Target, a glyoxalase-like domain containing protein from Colwellia: MISNIILPTANISNAEIFYDALLGLFGAKKTRQNNSKILWKCRNDNVGLMVCEQNKSSLAKKNHSLTVALEADSPAEVTMIYQVALRLGATCAGKPITSDIGGHEAYFLDADKNKFGIIFSK

Starting design, an 87-residue minibinder: GKEEVRGVLDELAREQHDSIPARVVIKAGANLLATPGAYDEALYMGLIDLLEEVARAEGRPRALRLIAKLRRDVREYMREVRRARAQ

In silico complex, binder last:
């Protein structure tokens, strides 16, 4: 069904630093890389996250609302991964909070305004 | 130097490798050593700050000593890198 999620970046080198550290927390490793594209995958998943370099004018024209939700194993993990993301250069898009159904969630934007959620579901 | 940073990262891995902030500091540290110009020193110091906050909250004095050494050795190494590149 879904092969890979593909996200844009204006700077592939900066994206590499951010995503290698962040996605490494989920056990993901780089599986393909060239000068403009990097793919991370976990060994148990067919679906990967790819980041592709694009120029800033193309990025400024994009107006998509997409959130990539990454699964955490506890409320404490949601908070800690969110804090790591901010220190890696992300900006807050939703502080850690308990959801209505007792789960936990937090949101942030990468340097290219791609939105991520860190979600724990009971 | 580079070897001093690597040594502290190895000790930190033995002391705290299962904590999320430690895993990130160790991984990012290895990348910084491999490509020092690619990493923003202030960004890496921010990761060290997070690890220090967690180590303090958990009452880990050995980890705090290693973190203090890591911070000093990384600053020294990055000064060396900047001097080499200013030519």

The site lay mainly on two target helices. One carried Ile17, Asp20 and Leu25, and the other presented the greasy side chains of Met80, Val84 and Leu88 beside the charged Arg87. The starting binder met this surface chiefly with its second and third helices. Every structure and binding effect described here was computed, so each is a model's plausible estimate rather than a measurement.

## Variant 1: Glu53Asp

With Glu53Asp, the binder was much less likely to bind, by the model. Glu53, on its third helix, had formed a salt bridge with target Arg87, and the variant could not be placed reliably on the target. Aspartate keeps the charge but is one carbon shorter, so reach probably mattered.

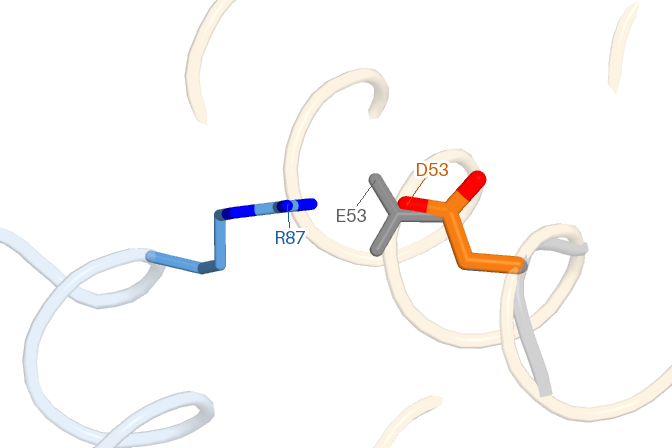
Glu53Asp near target Arg87, with the variant laid onto the earlier pose, the old side chain gray, the new one orange and the target's residues blue. Throughout, dashed lines are the polar contacts of just the one model drawn; the discussion ignores those that don't recur across predictions.

## Variant 2: Leu50Gln

Leu50Gln sharply lowered the predicted chance of binding. Leu50, also on the third helix, had nestled against target Met80, Gln83, Val84 and Arg87, while the variant had no convincing pose. A polar amide is presumably costly to bury in this largely nonpolar patch.

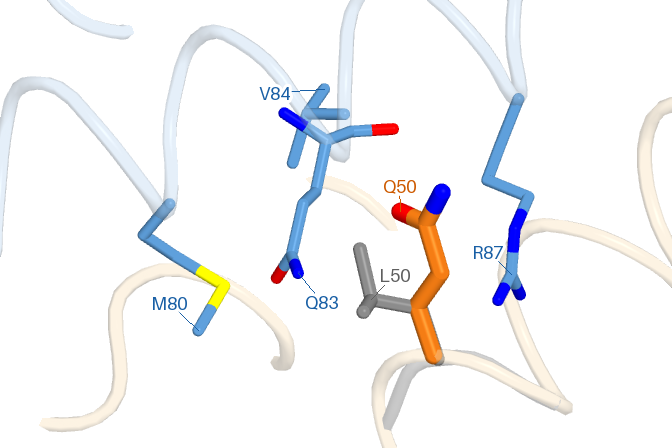
Leu50Gln with target Met80, Gln83, Val84 and Arg87, the variant laid onto the earlier pose.

## Variant 3: Leu47Ala

The model judged Leu47Ala far less likely to bind. One helical turn from position 50, the leucine had rested on target Arg87 and Leu88. With alanine the binder's placement became uncertain, perhaps because a methyl group left that space unfilled.

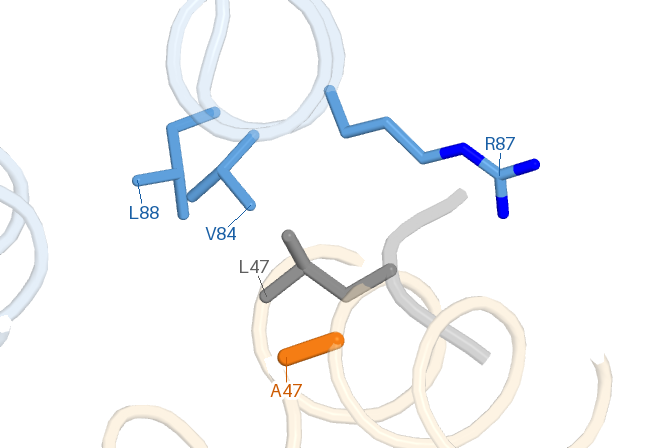
Leu47Ala with target Val84, Arg87 and Leu88.

## Variant 4: Arg23Leu

Arg23Leu made predicted binding much less likely. From the binder's second helix, Arg23 had leaned on target Leu25 and hydrogen-bonded to its backbone. Leucine's side chain cannot supply that bond, which may be why no dependable pose emerged.

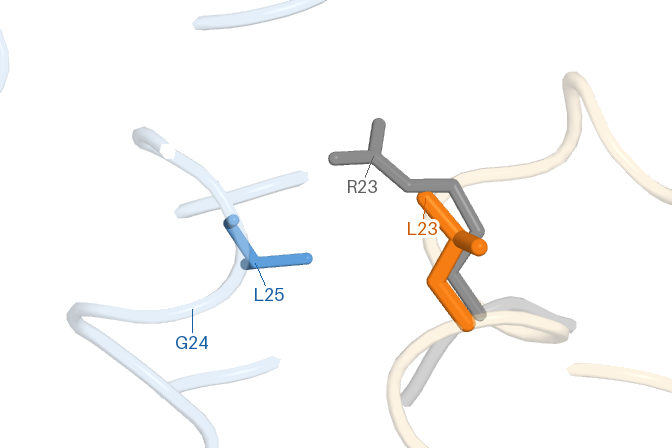
Arg23Leu beside target Gly24 and Leu25.

## Variant 5: Arg85Ala

Arg85Ala was more likely to bind, by the model, and became the best design so far. Neither arginine nor alanine at this position on the binder's fourth helix held a lasting contact with the target, so the contacts did not explain the gain. The following variants carried Ala85.

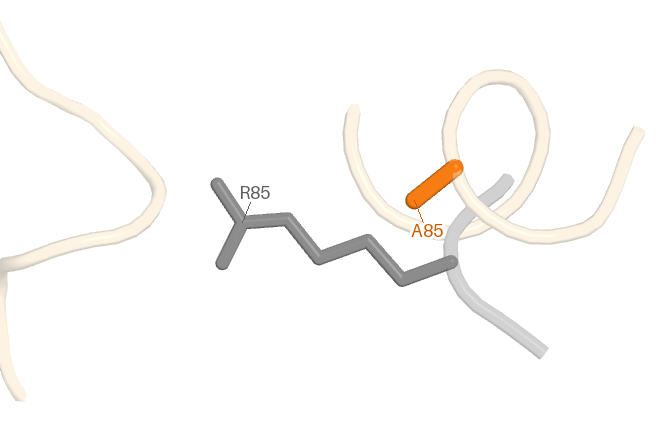
Arg85Ala, with no target residue close enough to be drawn.

## Variant 6: Arg23Phe

Adding Arg23Phe left the binder far less likely to bind in the prediction. The arginine's packing and backbone hydrogen bond at target Leu25 again gave way to an unresolved pose. Neither leucine nor an aromatic ring had stood in for it, suggesting that nonpolar bulk was not enough in this arrangement.

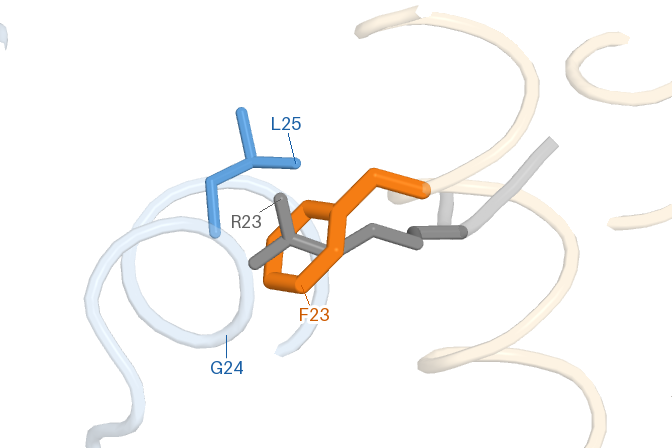
Arg23Phe beside target Gly24 and Leu25.

## Variant 7: Gly46Glu

The modelled likelihood of binding fell steeply with Gly46Glu. Gly46, on the third helix, had hydrogen-bonded through its backbone to target Arg87. Although glutamate complements arginine in charge, the model found no trustworthy placement. A side chain here may have obstructed the close approach that glycine allowed.

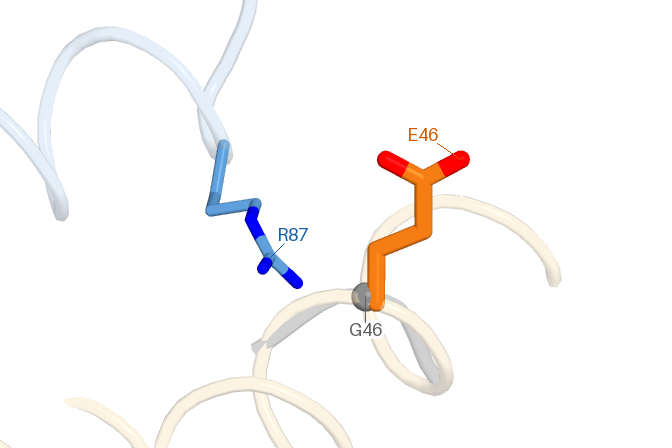
Gly46Glu near target Arg87, with the variant laid onto the earlier pose.

## Variant 8: Asn31His

Asn31His was much more likely to bind, by the model, than the best design so far, and took its place. Asn31, on the second helix, had hydrogen-bonded to target Asp20. Histidine instead lay against target Gly24 and hydrogen-bonded to its backbone. Glycine leaves the main chain exposed, which plausibly suits a flat ring with polar nitrogens.

The pose shifted too. Binder Ile20 left target Leu25 and Met80 and picked up Ala76, while binder Val24 gained Met80 and Ile81. Binder Arg23 lost its bond to the target Leu25 backbone, so that bond was evidently dispensable in the new arrangement. The gain may have owed as much to this reseating as to the histidine's own contacts. Both His31 and Ala85 were carried forward.

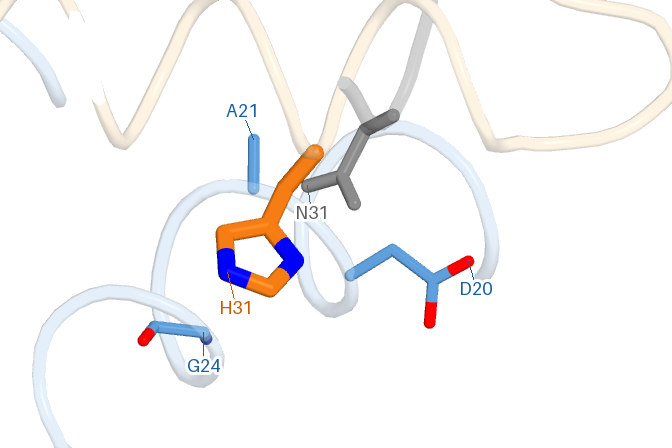
Asn31His with target Asp20, Ala21 and Gly24, the old binder laid onto the new pose.

## Variant 9: Glu53Asp

On this new background, Glu53Asp was again predicted to be far less likely to bind. The salt bridge to target Arg87 disappeared, and aspartate found no stable partner. Elsewhere, binder Thr35 lost touch with target Glu16. The result reinforced the inference that the acid needed glutamate's length.

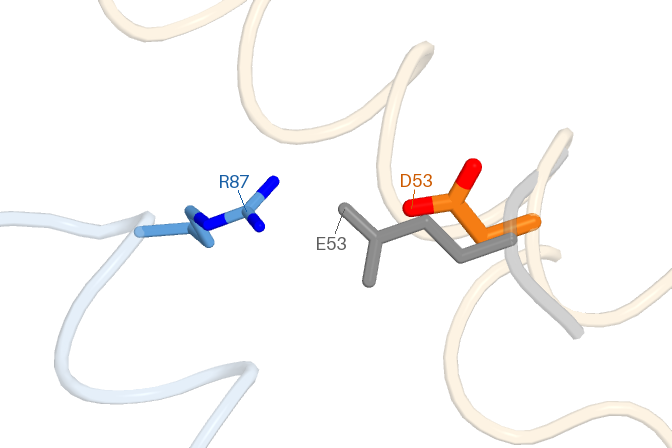
Glu53Asp near target Arg87.

## Variant 10: Thr35Met

Thr35Met greatly reduced the computed chance of binding. Thr35, in the loop between the second and third helices, had sat against target Glu16, Ile17 and Asp20 and hydrogen-bonded to Asp20. Methionine, longer and lacking a hydroxyl, kept no persistent contact.

The binder also moved. Its Ile20 traded target Ala76 for Leu25, and its Val24 traded Met80 and Ile81 for Val84, partly undoing the shift seen with His31. The small polar threonine seemed to help anchor that pose.

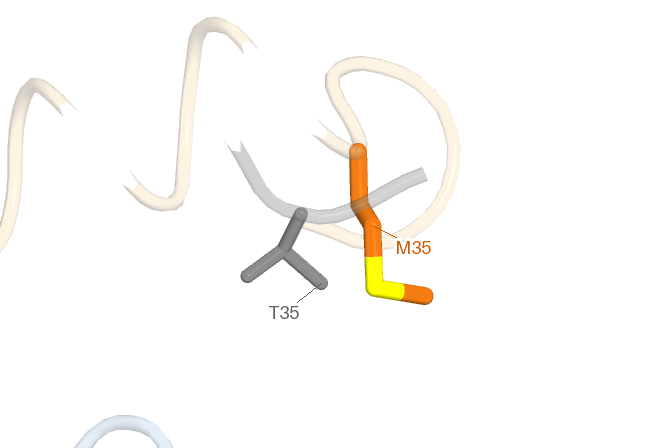
Thr35Met, with the old binder laid onto the new pose and no target residue close enough to be drawn.

## Variant 11: Leu43Asn

Leu43Asn was about as likely to bind, by the model, as the best design so far, and was not kept. Asparagine at this third-helix position touched target Leu88 just as leucine had. Binder Leu47 gained contact with Leu88, while binder Ile20 lost target Glu77. Position 43 may be exposed enough to accept a polar group of similar size.

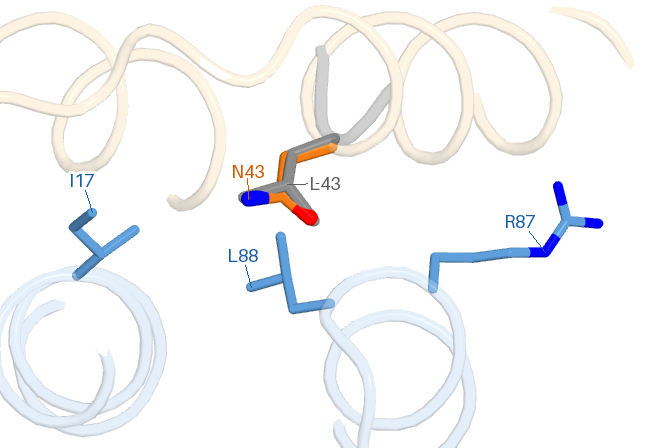
Leu43Asn with target Ile17, Arg87 and Leu88.

## Variant 12: Pro36Glu

The prediction for Pro36Glu was that binding had become much less likely. The loop proline had only grazed target Glu16 and Lys30, and glutamate made no consistent contact. The pose slid, with binder Ile20 leaving target Ala76 for Leu25 and Met80, and binder Val24 losing Met80 and Ile81. Such light contacts hardly accounted for the drop. Proline may have stiffened the loop holding Thr35, or the new charge may have been repelled by target Glu16.

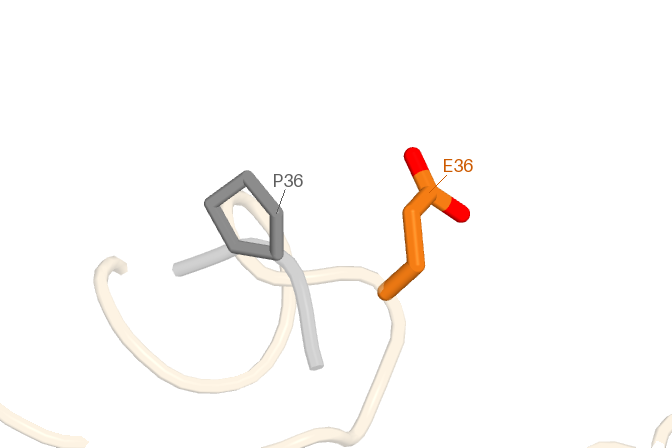
Pro36Glu, with the old binder laid onto the new pose and no target residue close enough to be drawn.

## Variant 13: Glu53Trp

Glu53Trp came out far less likely to bind in the model. The glutamate's salt bridge with target Arg87 was gone, and the binder had no well-defined position. An indole ring can stack on arginine, but that apparently did not replace the charge pair.

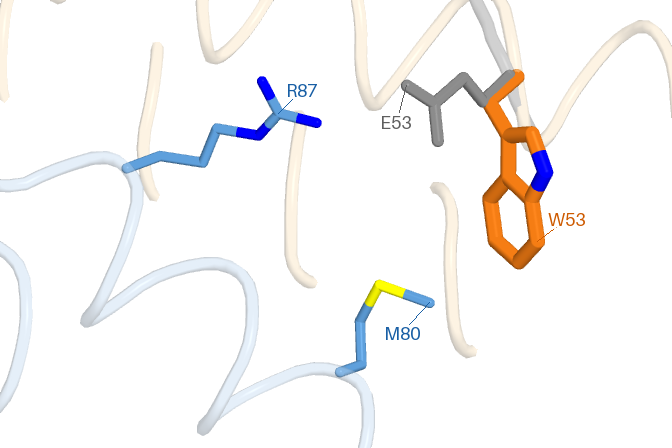
Glu53Trp with target Met80 and Arg87.

## Variant 14: Ala28Phe

With Ala28Phe, the modelled prospect of binding dropped a long way. Ala28, on the second helix, had tucked against target Leu25 and Val84, whereas phenylalanine reached Ile17, Ala21 and Leu88 in a shifted pose. Binder Ile20 swapped target Ala76 for Leu25, Met80 and Ile81, and binder Val24 lost the latter two. The ring found nonpolar partners, but probably at the cost of levering the helix out of its seat.

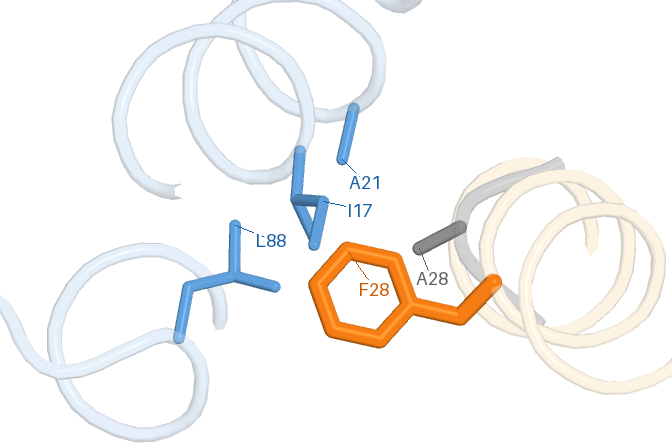
Ala28Phe with target Ile17, Ala21 and Leu88, the old binder laid onto the new pose.

## Variant 15: Glu53Tyr

By the model, Glu53Tyr was much less likely to bind. Tyrosine offered a hydroxyl but no negative charge for target Arg87, and no reliable pose replaced the salt-bridged one. Taken with aspartate and tryptophan, this suggested that position 53 needed both charge and reach.

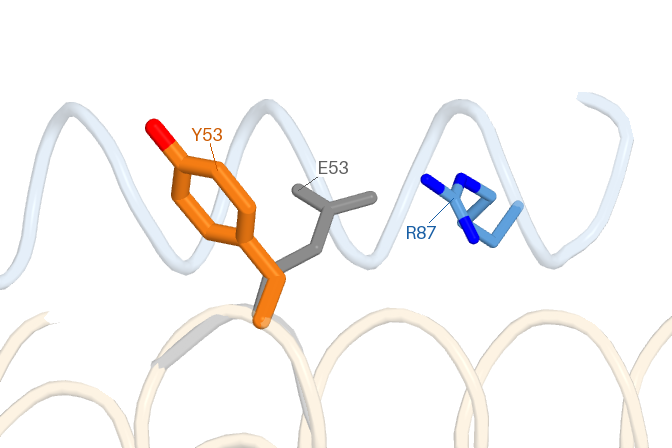
Glu53Tyr near target Arg87, with the variant laid onto the earlier pose.

## Variant 16: Val25Phe

Val25Phe brought a large fall in the predicted likelihood of binding. Binder Val25, on the second helix, had rested against target Met80, and with phenylalanine the model could not settle on a complex. As at position 28, the ring was probably too large for a snug interface.

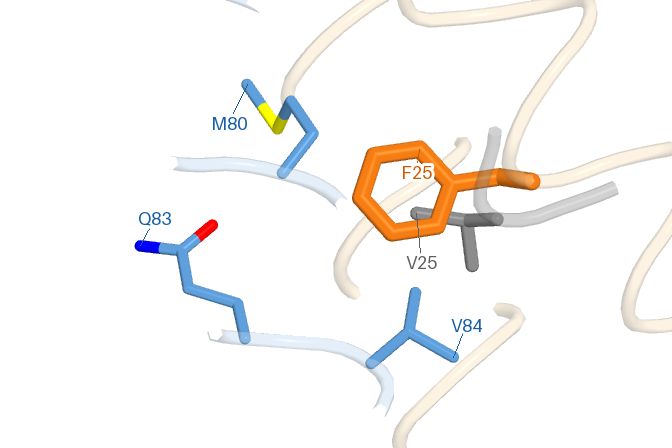
Val25Phe with target Met80, Gln83 and Val84.

## The final design

The best design overall was variant 8, carrying Asn31His and Arg85Ala. The model placed it confidently and judged it far more likely to bind than the starting design.

Final sequence: GKEEVRGVLDELAREQHDSIPARVVIKAGAHLLATPGAYDEALYMGLIDLLEEVARAEGRPRALRLIAKLRRDVREYMREVRRAAAQ

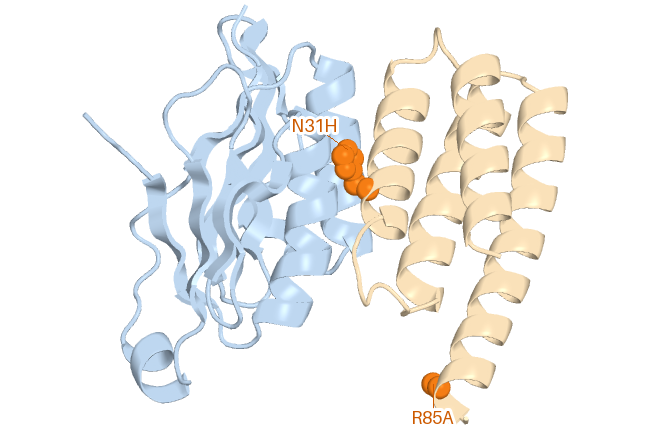
The whole final complex, with the target pale blue, the binder pale orange and the side chains that differ from the start as orange spheres.

## What this target wants

The predictions favored a close-fitting aliphatic face against the target's Leu25, Met80, Ile81 and Val84. On the binder, that meant leucines at 47 and 50, with compact Val25 and Ala28. Binder Ile20, Pro21 and Val24 also lined the interface, though they were never edited.

Around this core, the model preferred specific polar partners. Target Arg87 was best served by binder Glu53 and the backbone of Gly46, target Gly24 by binder His31, and target Asp20 by binder Thr35, with Pro36 retained beside it. Binder position 43 tolerated asparagine, and Ala85 helped for reasons the contacts left unclear.

The predictions argued against aromatic bulk at binder positions 25 and 28, a smaller side chain at 47, a polar one at 50, glutamate at 36 or 46, methionine at 35, and a shorter acid or an aromatic ring at 53. Nonpolar replacements for Arg23 were also disfavored, though they were tried only before His31 shifted the pose.